Mutating a Minibinder Against an Mth938-like Protein

The target was an Mth938-like domain-containing protein from Burkholderiales.

Target sequence: MKLHAERIEGTNAIARHGKDGVMVNGVQFTSSVVVPWTGLVTLWPVARFADLNTEHFAALAQHEPELILFGSGEKLRFPPASLLRTLIDRRIGFETMDTAAACRTYNVLLSEGRNVVAGLLFEH

Starting binder sequence: MKKSELEKLLRKEKEYEEAKRRYIREQLEKIESGEPDALTLRQIIFLAEYFFREAFFYYFLAQLQ

This is the structural model for those sequences.
């Protein structure tokens, strides 16, 4: 059974997603993005999985979420765990999945009122 | 949902769990080999506890969407 998504006021639901990007609040993003549960949706300045560094994950942690979802691109990939050290030390949950699954999982968590940030990688 | 579609979903879920276990095991092996960028055991335990407590439920729900 698929529930109708009811947008919680003041939150950033992902309205559409595909291999070329996502739409949030009527804005289409075609490159990597950070989608926090509330606040500003921003570009995530990384275009390839191999270029991920600790600062990219620190940018997600700045929102002080309870959980970070990493959309790793077209396929499931696990980042080097040393890049996650700050998140772990702050007791922020971490989950990785392909970007399409991350978008869907993010919306489920958002609909349940969770403080979630998605870091969504798009490699062109 | 047909039986074959459910079986495929369960197999994907098993593969996802196995990938997480392998990732965690790799971090333990880095401690044993003395790699300078290894996580501590406490950090690995936190990562693993979260991986298996919550992510399965949400990953499964996302597959039903």
């Amino acid at each position: 059974m698929k529930l109708h998504a009811e947008r919680i006021e003041g939150t950033n639901a992902i309205a559409r997603h595909g291999k070329d990007g996502v739409m949030v609040n009527g804005v289409q993003f075609t490159s990597s993005v950070v989608v926090p549960w509330t606040g500003l949706v921003t570009l995530w300045p990384v275009a390839r999985f191999a270029d991920l560094n600790t600062e990219h994950f620190a940018a997600l942690a700045q929102h002080e979420p309870e959980l970070i979802l990493f959309g790793s691109g077209e396929k499931l990939r696990f980042p080097p765990a040393s890049l996650l050290r700050t998140l772990i030390d702050r007791r922020i949950g971490f989950e990785t999945m392909d970007t399409a699954a991350a978008c869907r999982t993010y919306n489920v968590l958002l609909s349940e009122g969770r403080n979630v940030v998605a870091g969504l990688l798009f490699e062109h | 949902m047909k039986k074959s579609e459910l079986e495929k979903l369960l197999r994907k879920e098993k593969e996802y769990e196995e990938a997480k276990r392998r990732y965690i095991r790799e971090q333990l092996e880095k401690i044993e080999s003395g790699e300078p960028d290894a996580l501590t055991l406490r950090q690995i335990i936190f990562l693993a506890e979260y991986f298996f407590r919550e992510a399965f439920f949400y990953y499964f729900l996302a597959q039903l969407q």

All structures and outcomes here were computed by a structural model, so they are plausible predictions that no measurement has confirmed.

The first mutant carried A62L. In the binder's third helix, Ala62 lay against the target's Arg104 and Thr105, with a backbone hydrogen bond to the arginine. Predicted binding was essentially unchanged, and the starting design remained the running best. The leucine found no lasting partner, suggesting that the alanine's contacts mattered little.

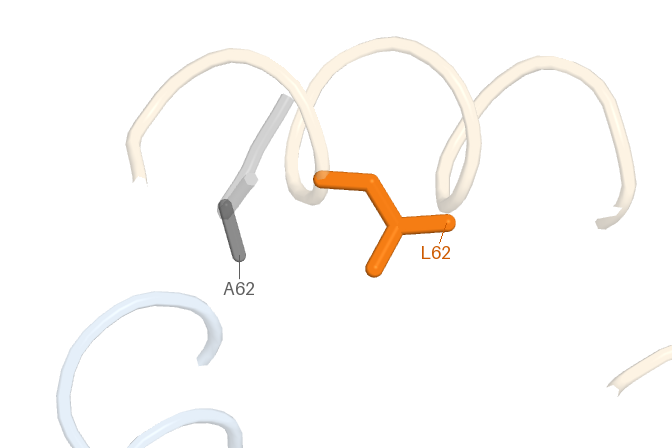
A62L, with the old binder overlaid on the new pose and no target residue near enough to draw; close-ups show old side chains in gray, new ones in orange and target residues in blue. Dashes in these pictures mark polar contacts in a single prediction; the text follows the consensus of the predictions, so the two can differ.

Next came F46I and Y50I, in the second helix. Phe46 had touched the target's Ile88, Arg91 and Ile92, and Tyr50 its Leu67 and Gly93. The predicted effect was positive, and this mutant became the running best. Ile46 kept the Ile88 and Arg91 contacts, while Ile50 settled against Leu87, Ile88, Arg91 and Ile92 and formed a backbone-to-backbone hydrogen bond with target Phe94. Smaller, branched side chains may have let the helix sit closer to this largely nonpolar patch, though the credit belongs to the pair.

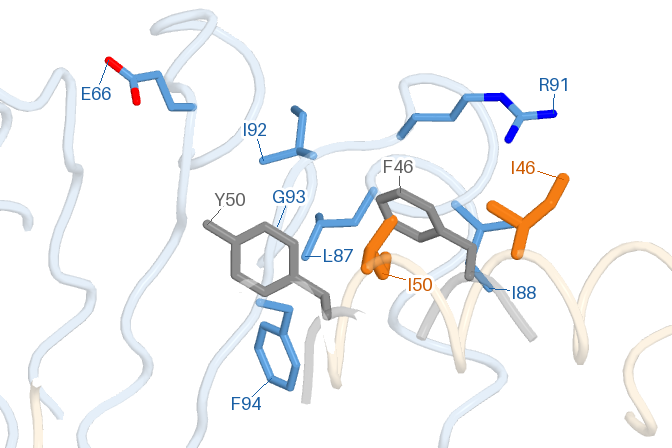
F46I and Y50I beside target Leu87, Ile88, Arg91, Ile92 and Phe94.

K20H and Y23G altered the first helix. Lys20 had rested on target Phe78 and formed a salt bridge with Glu95. Tyr23 had covered Phe78 and Ala81 and hydrogen-bonded to the target backbone at Pro79 and Ala81. The result was a large predicted loss. His20 still reached Phe78 and Glu95, but Gly23 held nothing steadily. Losing the tyrosine was the likelier cause, since glycine offers no side chain and tends to destabilize helices.

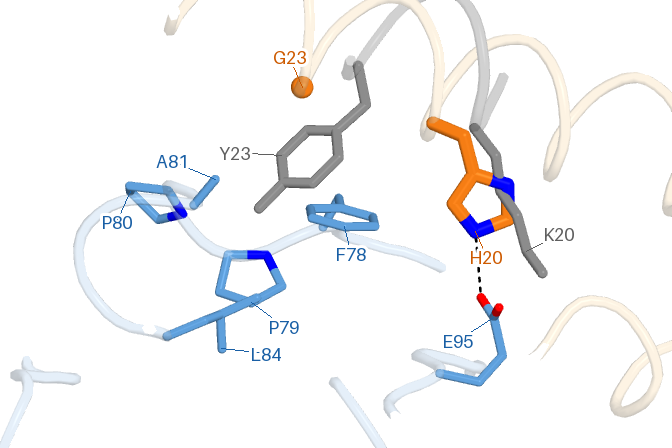
K20H and Y23G near target Phe78, Pro79, Ala81 and Glu95.

Another mutant combined Y23W with Q43K, replacing that same tyrosine and a second-helix glutamine that leaned on target Ile88. It was predicted to be very harmful. The model could not place the binder reliably, so there were no contacts to interpret. Tryptophan is bulkier and lacks tyrosine's hydroxyl, and lysine adds a positive charge, but this mutant could not separate their effects.

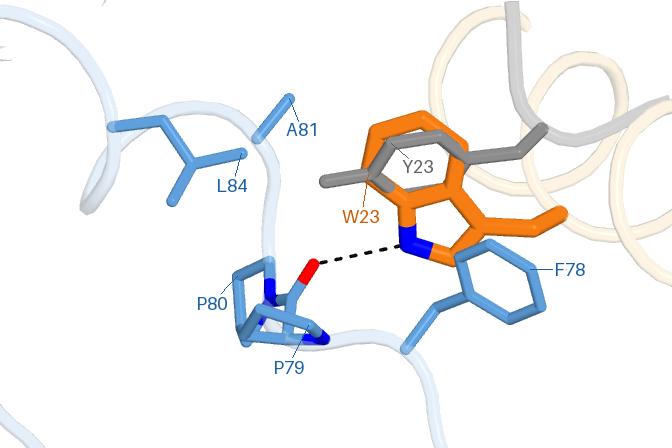
Y23W beside target Phe78, Pro79, Ala81 and Leu84.

L47Q and F51N put polar amides in the second helix, where Leu47 had met target Ile88 and Phe51 had spanned Phe78, Phe94, Glu95 and Thr96. Predicted binding was sharply reduced. Gln47 still reached Ile88, but Asn51 only grazed Glu95, and the binder's Ile50 lost its hold on Leu87, Ile88 and Ile92. Together, the amides probably loosened the hydrophobic center of the interface.

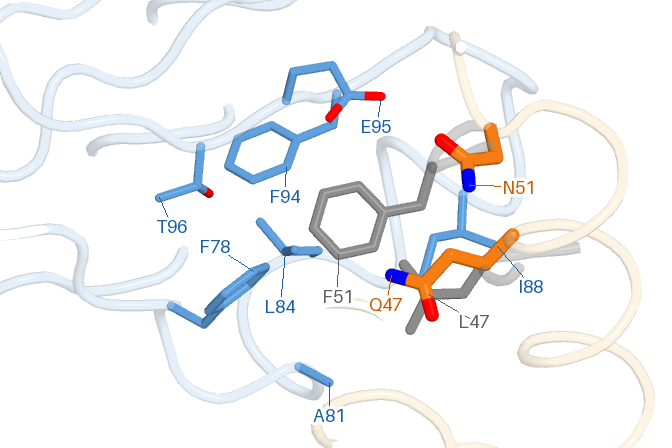
L47Q and F51N facing target Phe78, Ile88 and Phe94.

L47D changed only the leucine that rested on target Ile88. The predicted effect was strongly negative, and no trustworthy pose emerged. An aspartate here would presumably have to shed its water among nonpolar neighbors, a costly move for a charged group.

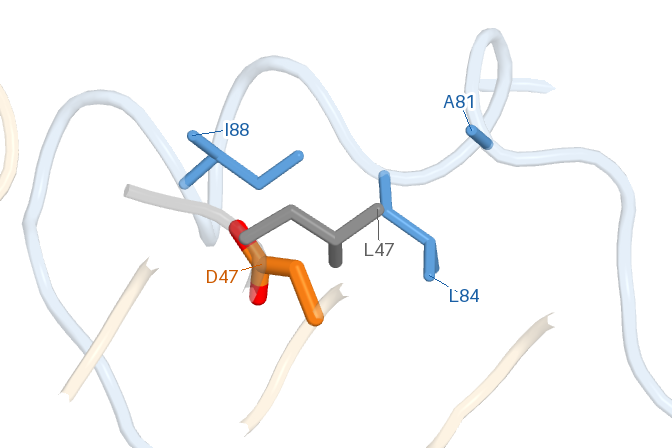
L47D near target Ala81, Leu84 and Ile88.

Y23L and Q43D revisited the tyrosine on target Phe78 and Ala81 and the glutamine on Ile88. This mutant was inferior by the score. Leu23 kept Phe78 but lost Ala81 and the hydrogen bonds. Asp43 stayed on Ile88 and formed a salt bridge with target Arg85, though it also lay near the like-charged Asp89. Meanwhile, the backbone of binder Asp37 and Ala38 stopped bonding to Arg85. The new salt bridge apparently could not offset these losses.

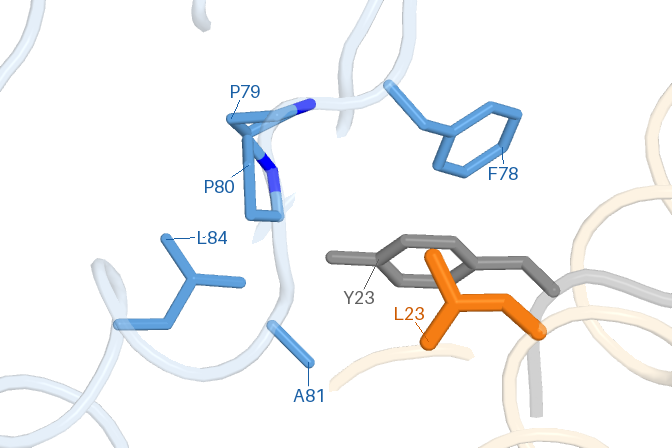
Y23L beside target Phe78, Pro79 and Ala81.

E54G removed a second-helix glutamate that touched target Leu67 and paired with Arg114. It was predicted to be harmless but no real help, so the running best kept Glu54. The glycine had no stable contact, which suggested that the salt bridge contributed little, as is common when water competes for both charges.

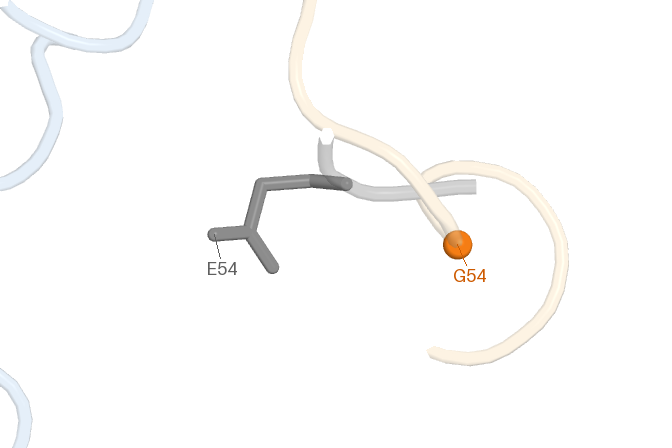
E54G, with the old binder overlaid on the new pose and no target residue within drawing range.

Then came F51K with Q63W. Phe51 had lain across the target's Phe78 and Phe94 and their neighbors, whereas Gln63, in the third helix, had only brushed Ala101 and Arg104. The predicted loss was large, and the binder's placement became uncertain. A charge against those aromatic rings was the more obvious suspect, although the tryptophan could not be cleared.

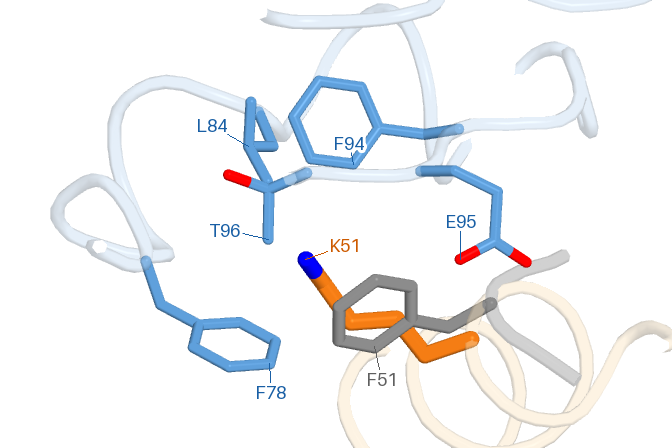
F51K facing target Phe78, Phe94, Glu95 and Thr96.

Q43K was then tried alone, in place of the glutamine on target Ile88. By the score it was far inferior, again without a dependable pose. Repulsion from the target's nearby Arg85 was a plausible reason. Since lysine alone did so much damage, the earlier double mutant said little about tryptophan at binder position 23.

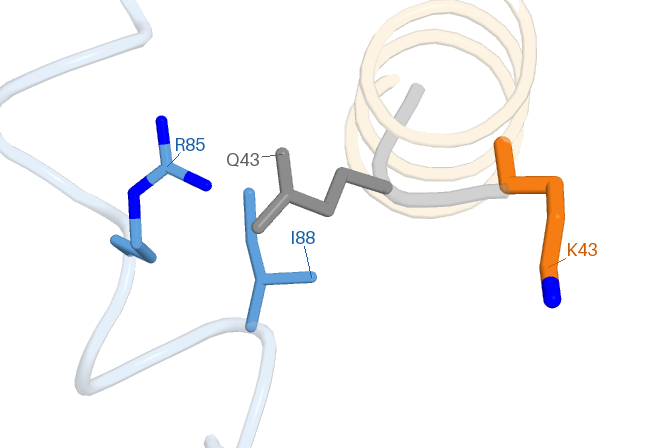
Q43K near target Arg85 and Ile88.

Q43L and L47M exchanged two residues that both contacted target Ile88. Their predicted effect was severely negative, and the model settled on no convincing arrangement. Both replacements were hydrophobic, so a greasy side chain was evidently no guarantee of a fit, but without contacts the cause remained open.

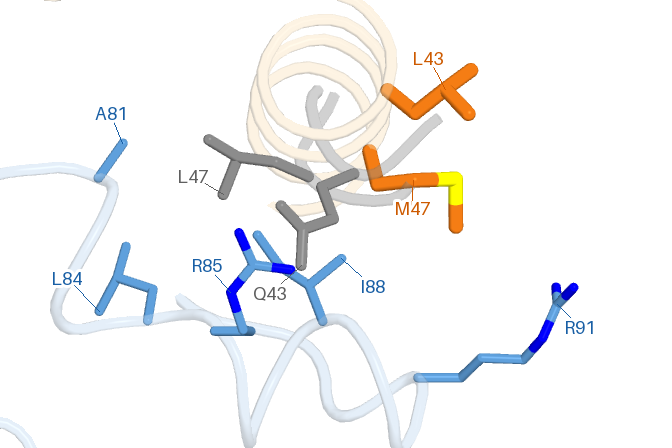
Q43L and L47M around target Leu84, Arg85 and Ile88.

The next mutant paired Q43E with F51M, replacing the glutamine on target Ile88 and the phenylalanine that stretched from Phe78 to Thr96. Predicted binding improved, and both mutations entered the running best. Glu43 kept Ile88 and gained a salt bridge with Arg85, despite the nearby Asp89. Met51 retained Phe78 and Phe94 while giving up Glu95 and Thr96. Charge pairing and a flexible nonpolar chain against the rings could each have helped, but neither mutation was tested alone.

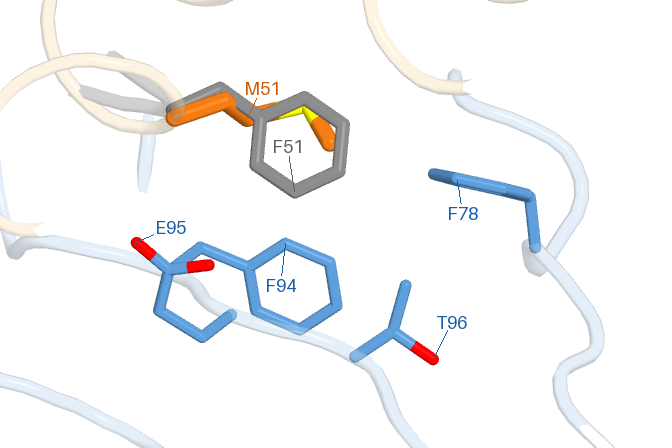
F51M beside target Phe78, Phe94, Glu95 and Thr96.

K20H returned by itself, replacing the lysine that touched target Phe78 and paired with Glu95. It gave a predicted gain and joined the running best. His20 stayed on Phe78 and traded the salt bridge for a hydrogen bond to the backbone of Thr96, while binder Tyr16 shifted from target Leu76 to Met97. A ring that can both pack and hydrogen-bond seemed to suit this spot. That also pointed to Y23G as the problem in the earlier pair, although the surrounding sequence had since changed.

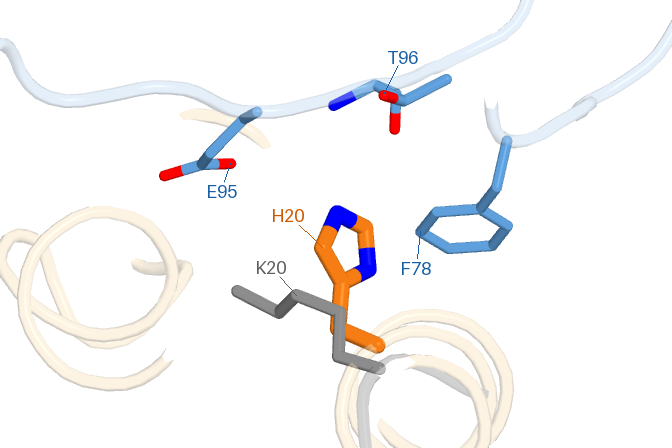
K20H near target Phe78, Glu95 and Thr96.

L47S shortened the leucine on target Ile88 to a small polar residue. Predicted binding was greatly reduced. Ser47 still touched Ile88, but binder Tyr16 and His20 lost their hydrogen bonds to the backbone of Thr96, and Tyr23 lost its bond to Ala81. The leucine's bulk may therefore have helped position the first helix as well.

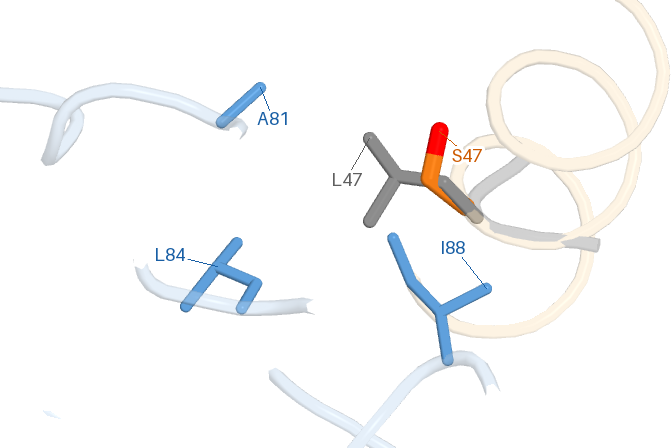
L47S facing target Ala81, Leu84 and Ile88.

I46E and I50M replaced both isoleucines. Ile46 had touched target Ile88 and Arg91, and Ile50 had nestled among Leu87, Ile88, Arg91 and Ile92, its backbone bonded to Phe94. The pair was predicted to be highly harmful. Glu46 gained a salt bridge with Arg91, but Met50 lost that arginine and the bond to Phe94. Backbone bonds from binder His20 to Thr96 and from Arg53 to Arg91 also disappeared. The close fit was probably worth more than the added charge pair, though either mutation could have disturbed it.

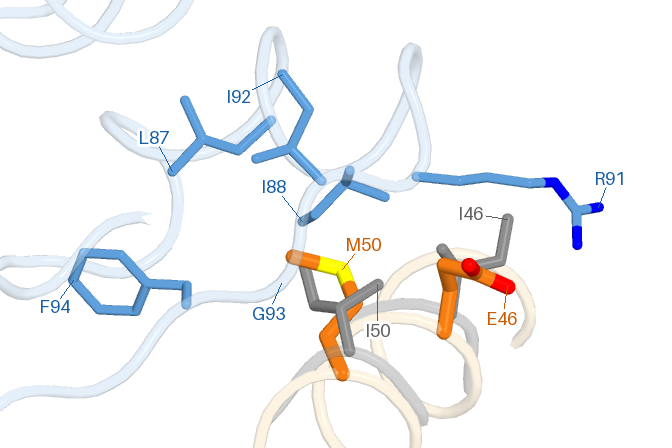
I46E and I50M beside target Leu87, Ile88, Arg91, Ile92 and Phe94.

I46L swapped the isoleucine on target Ile88 and Arg91 for its isomer. The predicted effect was about neutral, and the running best kept Ile46. Leucine reached the same partners, although binder Leu39 and Glu43 slipped off Ile88. This position seemed to accept either branching pattern.

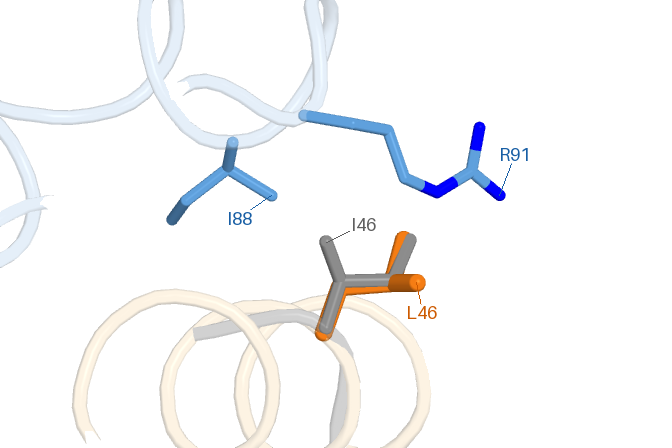
I46L against target Ile88 and Arg91.

The best design overall carried K20H, Q43E, F46I, Y50I and F51M. It was far superior to the start by the score, and its interface was predicted with confidence.

Final binder sequence: MKKSELEKLLRKEKEYEEAHRRYIREQLEKIESGEPDALTLREIIILAEIMFREAFFYYFLAQLQ

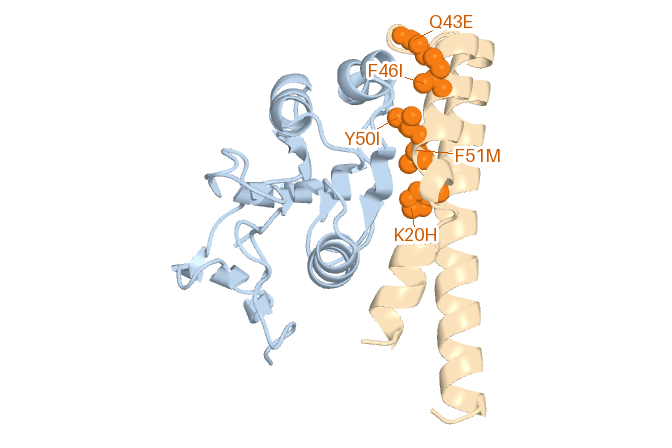
The final complex, with the target in pale blue, the binder in pale orange and the side chains that differ from the start as orange spheres.

For this target, the predictions favored a closely fitted nonpolar center over Phe78, Leu87, Ile88, Ile92 and Phe94. On the binder, that meant isoleucine or leucine at 46, leucine at 47, isoleucine at 50 and methionine at 51, with the choices at 50 and 51 supported only by paired mutations. Beside that center, they favored rings that also hydrogen-bond to the target backbone, namely His20 and Tyr23. Glutamate at 43, facing target Arg85, was part of a predicted gain, while binder positions 54 and 62 tolerated the changes tried.

The clearest things to avoid, by these predictions, were lysine at 43 and aspartate or serine at 47. Mutants that replaced Tyr23 or put polar residues at 51 also fared poorly, though always alongside another mutation. A new salt bridge did not rescue a mutant that had lost packing and hydrogen bonds to the target backbone.